Mutating a minibinder against a fungal BRO1 domain-containing protein

The target is a BRO1 domain-containing protein from Hymenochaetales, or possibly one domain of it: MPLMDRYYAPNTPEARAHSRINENIHWEDEHHSLNETLIALCASYQALSRYISGADIYLMPRSQQELESKLKRYAYDAIHNMIAQSKSPMERGGYSRVCHMAEQSIRSVLSTDSNTTDLLNMHRRHDELKSPVEGSPGRTVATK

The starting design is a 70-residue minibinder: MSEELKKLLKKLEKEIKILENIIEDFENMDEESKDLRATVEFIDKFDDTFNKIVFLILDIIQVIEEEAKQ

Predicted starting complex, target first:
């Protein structure tokens, strides 16, 4: 059973959205515009998957607030990537709606069961990790 | 200017103010407090607000383009 299933079981909207996008199914809605719900829920799924992988976590979050901020950043990256790959425009006001829906999905999964505690502890190894493992680049200051 | 555009520009103004406050808070920190963790927290807050600004600008561009077609 994949570790993701503990957070987004296959029958959740997020897992279904991720599955539709992975199967190269049309993720445009019937009006030739981007499917806002599909993008937002898939972004939430991808954000959590990225965090669980641990591949690009430079500094481990120590609070729910820090964890949420990191997951939101991952979700924004996923949204930007999906928009960049699409040739269809978003509906009026759709960019902010997608952003908001992804944030709500992230807050919901973090408030479920012991998910926040589990995710905060997931990558901790003896509290000795101060630097990234060799070859794992940290977050850079690239924002203007 | 349409009411929708006015609302979006007001939201944009608010997000820019939030971003300014994030920058000011970090600049006002004691240099000794600006360790790696504090810097990463600043970058995360900055990126969060910056992405919201980008999404809002994209929404604003759409409204302008649609209203220009009318």
């Amino acid at each position: 059973m994949p570790l993701m299933d503990r957070y987004y079981a296959p029958n959740t909207p997020e897992a279904r959205a991720h599955s539709r996008i992975n199967e190269n199914i049309h993720w445009e809605d019937e009006h030739h515009s981007l499917n806002e719900t599909l993008i937002a829920l898939c972004a939430s799924y991808q954000a959590l998957s990225r965090y669980i992988s641990g591949a690009d976590i430079y500094l481990m979050p120590r609070s729910q607030q820090e964890l949420e901020s990191k997951l939101k950043r991952y979700a924004y990256d996923a949204i930007h990537n999906m928009i960049a790959q699409s040739k269809s425009p978003m509906e009026r006001g759709g960019y902010s709606r997608v952003c908001h829906m992804a944030e709500q999905s992230i807050r919901s999964v973090l408030s479920t069961d012991s998910n926040t505690t589990d995710l905060l502890n997931m990558h901790r190894r003896h509290d000795e990790l101060k630097s990234p493992v060799e070859g794992s680049p940290g977050r850079t200051v690239a924002t203007k | 200017m349409s009411e929708e555009l006015k609302k979006l520009l007001k939201k944009l103004e608010k997000e820019i103010k939030i971003l300014e406050n994030i920058i000011e808070d970090f600049e006002n920190m004691d240099e000794e407090s600006k360790d790696l963790r504090a810097t990463v927290e600043f970058i995360d807050k900055f990126d969060d607000t910056f992405n919201k600004i980008v999404f809002l600008i994209l929404d604003i561009i759409q409204v302008i383009e649609e209203e220009a077609k009318q």

The binder lays its second helix across the target's helices and loops. At one end of the site are target Y58, L59, R62 and E66. The middle offers the rings of target Y76, H80 and Y95, with charged K72, R73 and E103 nearby. At the other end, a target loop presents R92.

Every structure and change in binding described here comes from computation, not experiment. Each candidate is made from the running best, initially the starting design, and compared with it.

Candidate 1. What does F46H, in the binder's second helix, do? Result: The modelled interface deteriorates. Binder F46 has no steady contact with the target, and the histidine variant cannot be placed with confidence, so contacts do not explain the loss. Perhaps the phenylalanine supports the binder's own fold.

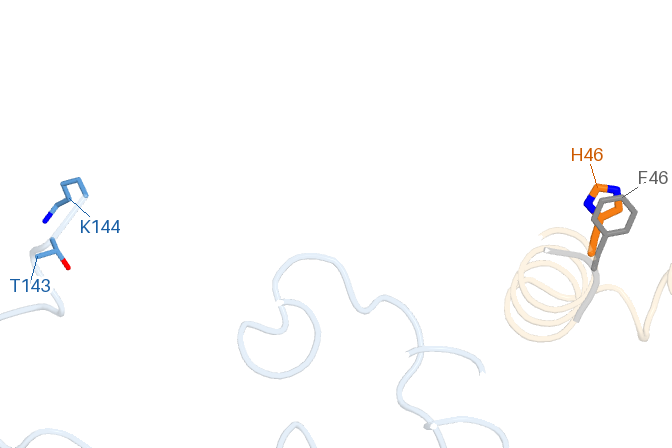
F46H with target T143 and K144, showing the old side chain in gray, the new one in orange and target residues in blue. Throughout, dashed lines are the polar contacts of just the one model drawn; the text counts only contacts that most of the models share.

Candidate 2. How does the same helix take a negative charge, with I43D? Result: The score is about level, and the starting design stays. Isoleucine and aspartate both only graze target R73, so the new acid gains no salt bridge. Elsewhere, binder L36 leaves target Y58, and binder Q62 stops resting on target Y95.

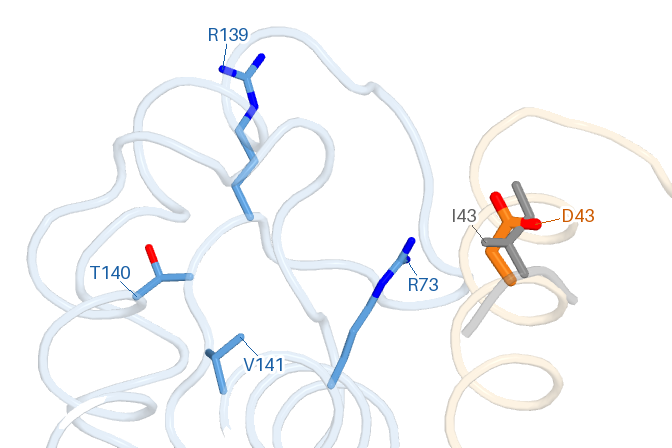
I43D with target R73, R139, T140 and V141.

Candidate 3. What about an aromatic ring there, I43F? Result: Predicted binding is essentially unchanged, and the mutation is set aside. The ring finds no lasting partner on the target. Binder L36 trades target Y58 for L59, and binder V54 meets target H80. Position 43 seems to contribute little to the interface.

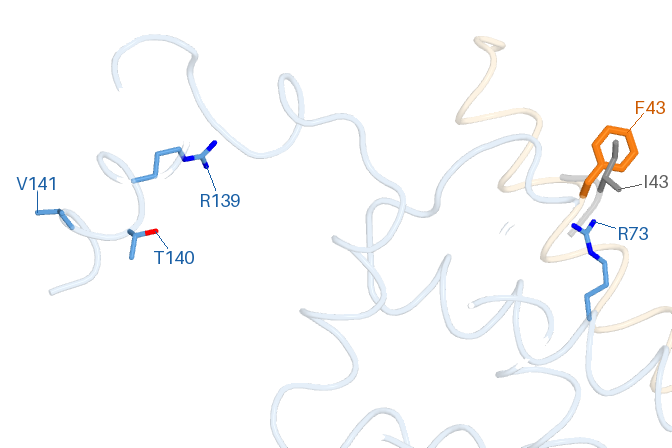
I43F with target R73, R139, T140 and V141.

Candidate 4. What follows when E4K reverses a charge in the binder's first helix? Result: This candidate is expected to be a far weaker binder. Binder E4 lies against target R92 and forms a salt bridge with it, whereas the lysine variant has no reliable placement. A likely cause is that attraction to the arginine becomes repulsion.

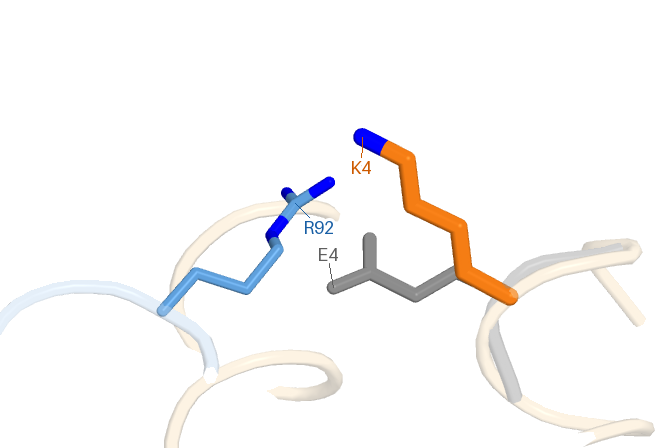
E4K with target R92.

Candidate 5. Back on the second helix, does L58F make a difference? Result: The modelled interface is about as good as before, so leucine stays. Either side chain rests on target Y95, while binder L36 loses touch with target Y58. Pairing one ring with another brings no evident benefit here.

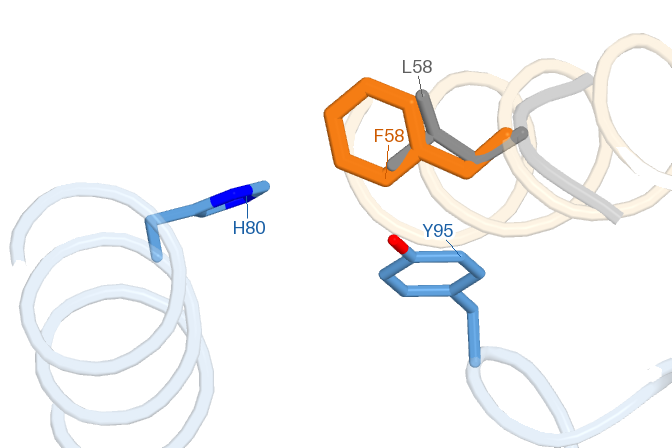
L58F with target H80 and Y95.

Candidate 6. And a flexible, unbranched chain at that position, L58M? Result: It is superior by the score and becomes the running best. Methionine meets target Y95 as leucine does, and binder V63 loses contact with target R92, so the contacts offer no clear explanation. Methionine may adapt to this surface more readily than branched leucine or a rigid ring.

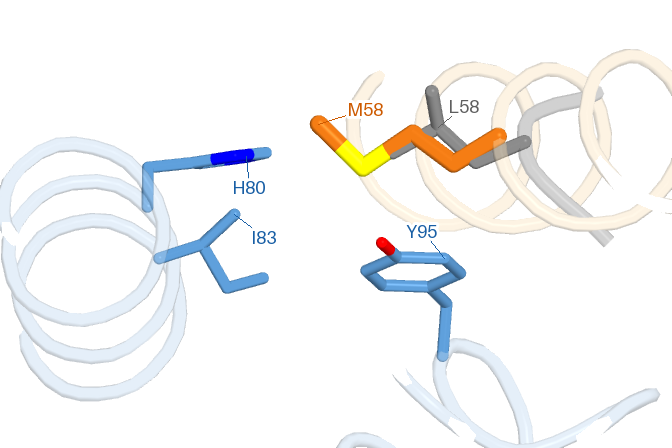
L58M with target H80, I83 and Y95.

Candidate 7. What comes of R37V, near the start of the second helix? Result: The modelled interface deteriorates sharply. Binder R37 lies along target L59 and R62, hydrogen-bonds to the backbone of target M60 and forms a salt bridge with target E66, despite the like charge of R62. With valine, the prediction settles on no trustworthy arrangement. This short, branched side chain is probably too small to cover the patch.

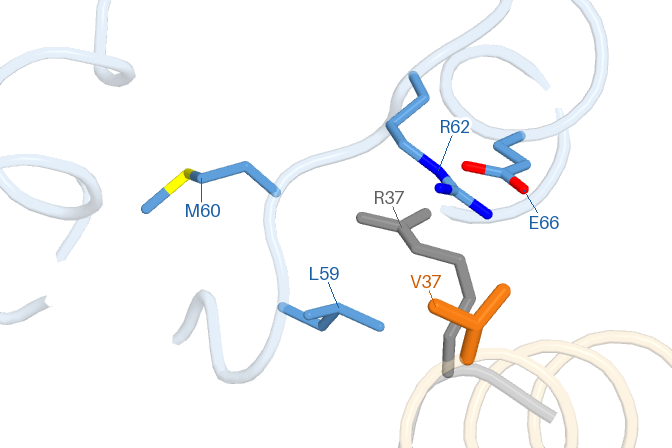
R37V laid onto the earlier design's pose, with target L59, M60, R62 and E66.

Candidate 8. How does N51T, a polar exchange in the middle of the helix, fare? Result: It is far inferior by the score. Binder N51 sits against target Y76 and hydrogen-bonds to target H80, but how the threonine variant would dock is uncertain. Threonine's hydroxyl lies closer to the backbone than asparagine's amide, so it plausibly cannot reproduce that geometry.

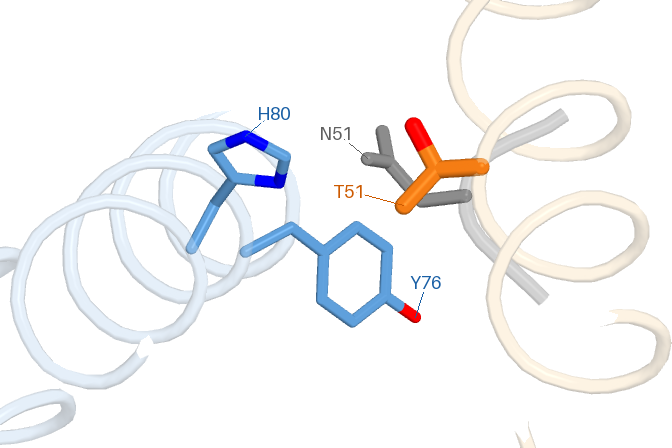
N51T with target Y76 and H80.

Candidate 9. What if D59E keeps a binder charge but adds a carbon? Result: Weaker binding is predicted. Binder D59 touches target G93 and Y95, and hydrogen-bonds to the backbone of Y95 and S96 and to the S96 side chain. Glutamate keeps the S96 bonds but gives up Y95, bonding to the G93 backbone instead. Elsewhere, binder D48 loses its bonds to target K72 and Y76, and gains such as a salt bridge from binder D44 to target K70 do not compensate. The shorter acid appears to fit the start of this target helix more closely.

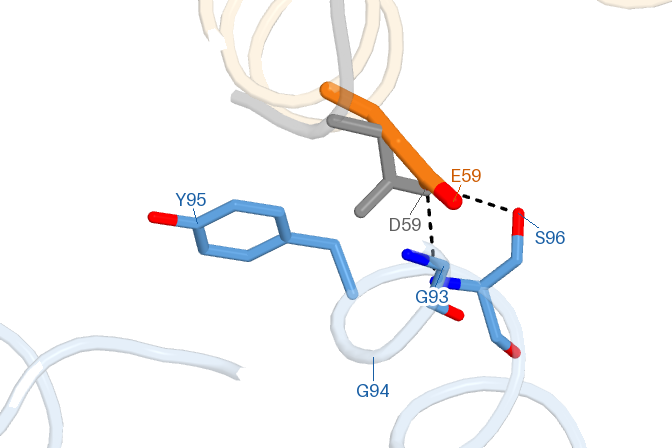
D59E with target G93, G94, Y95 and S96.

Candidate 10. What happens when F55L exchanges one hydrophobic binder residue for another? Result: A much weaker binder is expected. Binder F55 nestles among target Y76, I79, H80, Y95 and C99, and with leucine no dependable model of the complex emerges. The pocket presumably needs the volume and flat face of the ring.

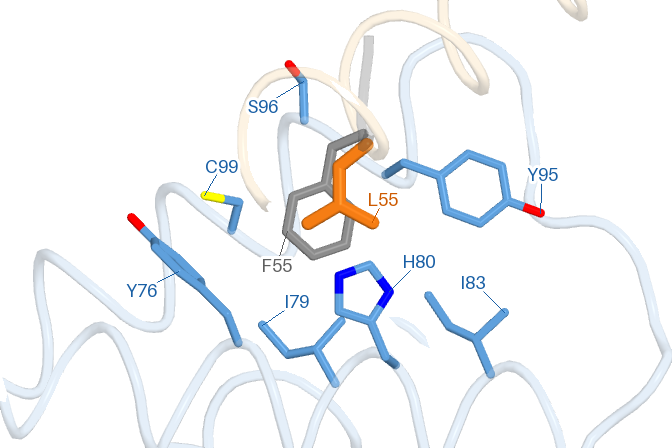
F55L with target Y76, I79, H80, I83, Y95, S96 and C99.

Candidate 11. What does V54P do next door? Result: The candidate is inferior by the score. In the running best, binder V54 leans on target H80, which proline only brushes. Binder D48 also exchanges its bonds to target K72 and Y76 for a hydrogen bond to target S69. Proline lacks the backbone NH used in helical hydrogen bonding, so it may distort the binding helix.

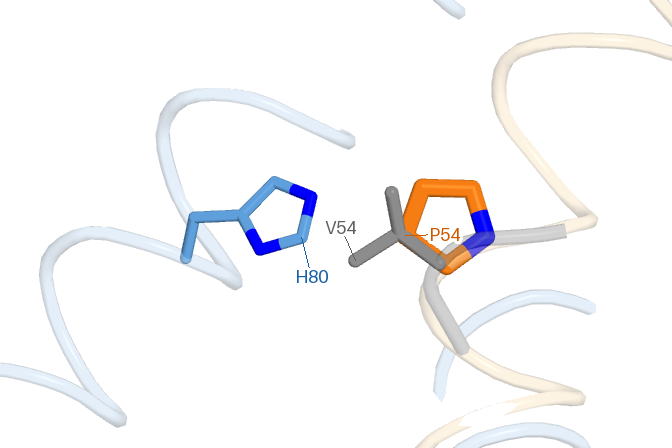
V54P with target H80.

Candidate 12. Near the binder's C-terminus, what is the effect of E66K? Result: The modelled interface deteriorates. Binder E66 touches target R92 and forms a salt bridge with it. Lysine still touches but brings a like charge, and binder E67 loses its own bridge to R92. As with E4K, the inference is that this arginine prefers acidic neighbours.

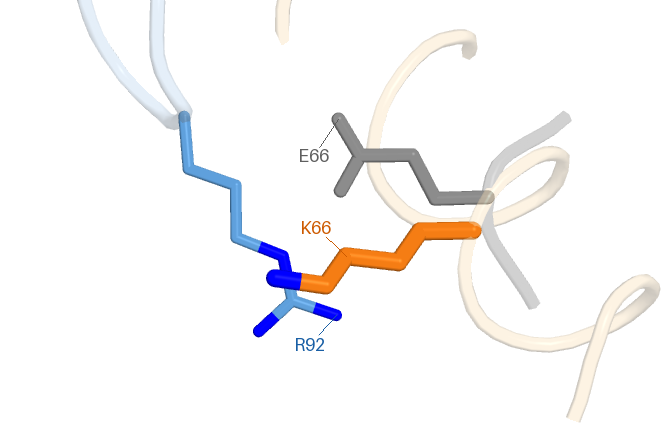
Binder E66K with target R92.

Candidate 13. How does a larger hydrophobic side chain, V40L, suit the early part of the second helix? Result: This binder is expected to be weaker. Valine and leucine both contact target L59, and binder V63 regains target R92, so the contacts leave the decline unexplained.

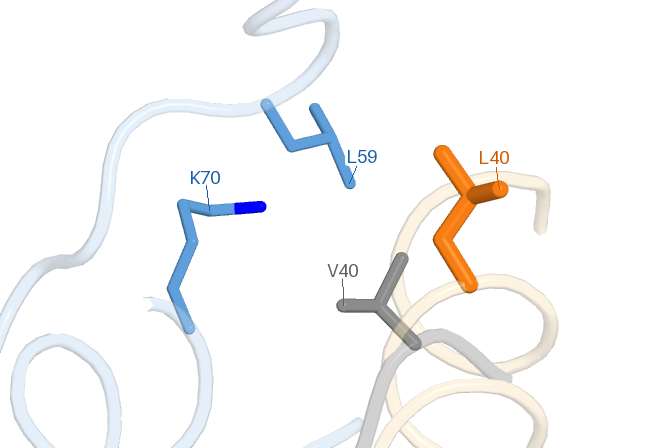
V40L with target L59 and K70.

Candidate 14. What if binder position 37 keeps its positive charge, with R37K? Result: By the score, it is inferior to the running best. Lysine stays against the like-charged target R62 but loses arginine's contacts with target L59, M60 and E66. It seems to keep the electrostatic cost without the interactions that offset it.

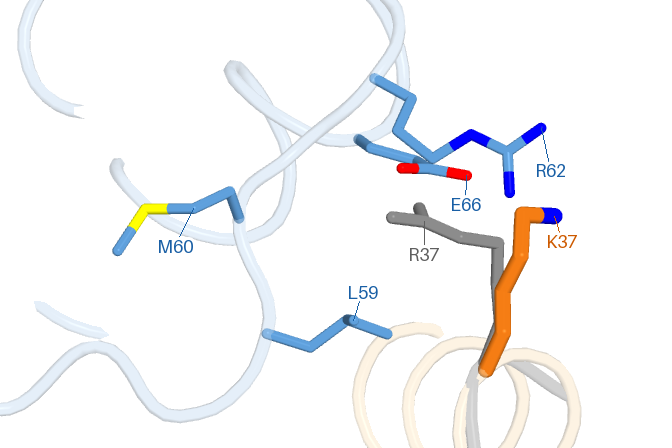
R37K with target L59, M60, R62 and E66.

Candidate 15. And a large, neutral side chain there, R37W? Result: Predicted binding holds about steady, and arginine is retained. Tryptophan touches only target R62. Binder V40 stops packing against target L59, as does binder D47 against target R73, while binder E41 is no longer close to the like charge of target E66. A broad ring against R62, together with less repulsion, may make up for the lost bonds.

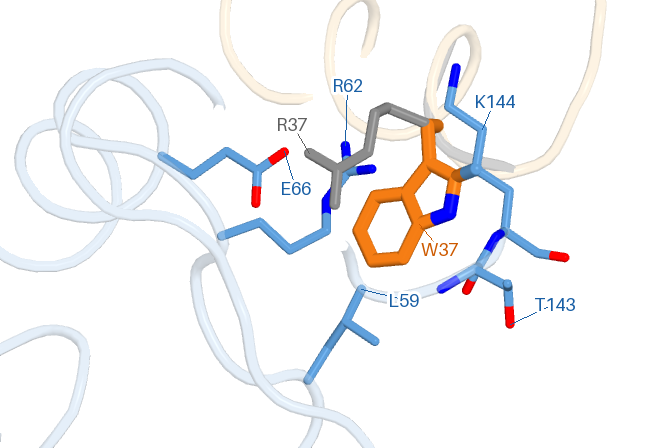
R37W with the old binder laid onto the new pose, showing target L59, R62, E66, T143 and K144.

Candidate 16. What comes of turning a mid-helix acid into an amide, D48N? Result: The modelled interface improves, and the mutation joins L58M in the running best. Binder D48 forms a salt bridge with target K72 and a hydrogen bond with target Y76, but lies near the acidic target E103. Asparagine instead hydrogen-bonds to the backbone of target S69 and R73 and fits against K72, R73 and Y76. Binder D44 also gains a salt bridge to target K70. Closer packing and relief from repulsion probably outweigh the lost pairing.

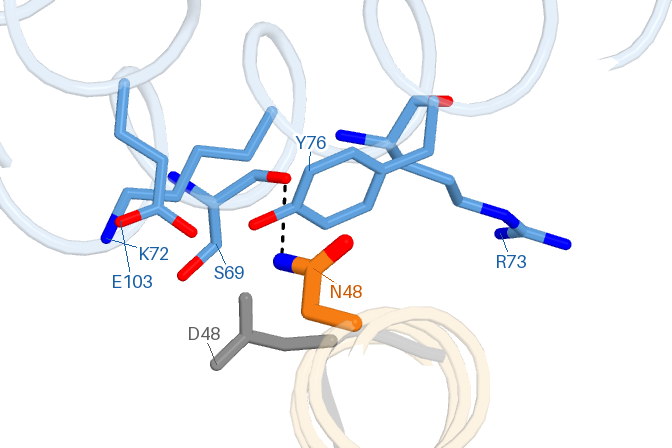
D48N with target S69, K72, R73, Y76 and E103.

Candidate 17. How does E41Y, about two turns earlier in the helix, fare? Result: It is expected to be a stronger binder and is carried forward. Binder E41 sits near the like charge of target E66, whereas tyrosine lies across target Q65, E66 and S69. Binder V40 now reaches target Y58, and binder D44 reaches target S69. Binder E4 no longer packs against target R92, though their salt bridge remains. The gain likely comes from replacing a repulsive charge with a ring that covers polar surface.

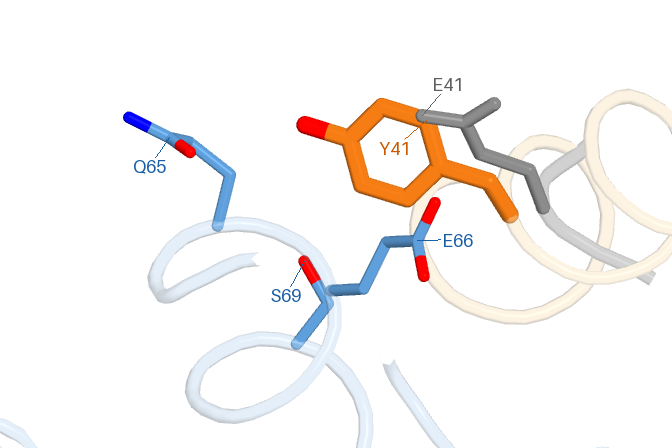
E41Y with target Q65, E66 and S69.

The best design overall carries E41Y, D48N and L58M. It is far superior to the start by the score, and its interface is predicted with confidence.

Its sequence is: MSEELKKLLKKLEKEIKILENIIEDFENMDEESKDLRATVYFIDKFDNTFNKIVFLIMDIIQVIEEEAKQ

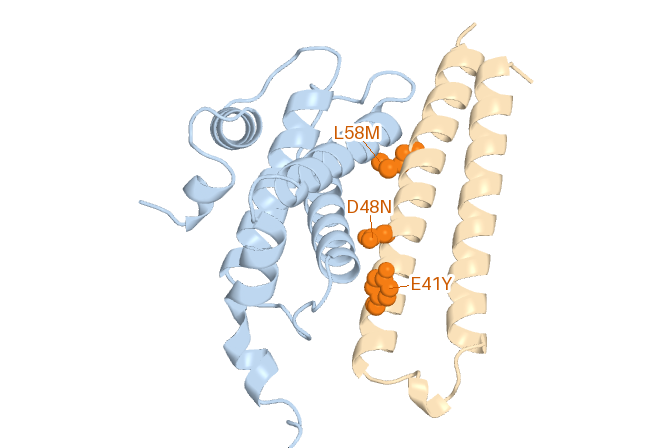
The whole final complex, with the target in pale blue, the binder in pale orange and side chains that differ from the start as orange spheres.

What, then, does this target want from a binder? At the centre, the predictions favor an aromatic F55 in the pocket between target Y76 and Y95, an amide at N51 for target H80, a short acid at D59 for target Y95 and S96, and a flexible M58 against target I83 and Y95. Even conservative mutations at binder positions 51, 55 and 59 weaken predicted binding.

Around that centre, the predictions favor acids at binder positions 4 and 66, facing target R92, but neutral side chains that pack well where an acid would lie near target E66 or E103, as binder Y41 and N48 show. Binder position 37 does best with a large side chain ending in a flat group, arginine or tryptophan, while position 43 tolerates both replacements tried. The models argue against lysine near target R92, proline at binder position 54, leucine in place of V40, and histidine in place of F46, even though F46 makes no steady contact with the target.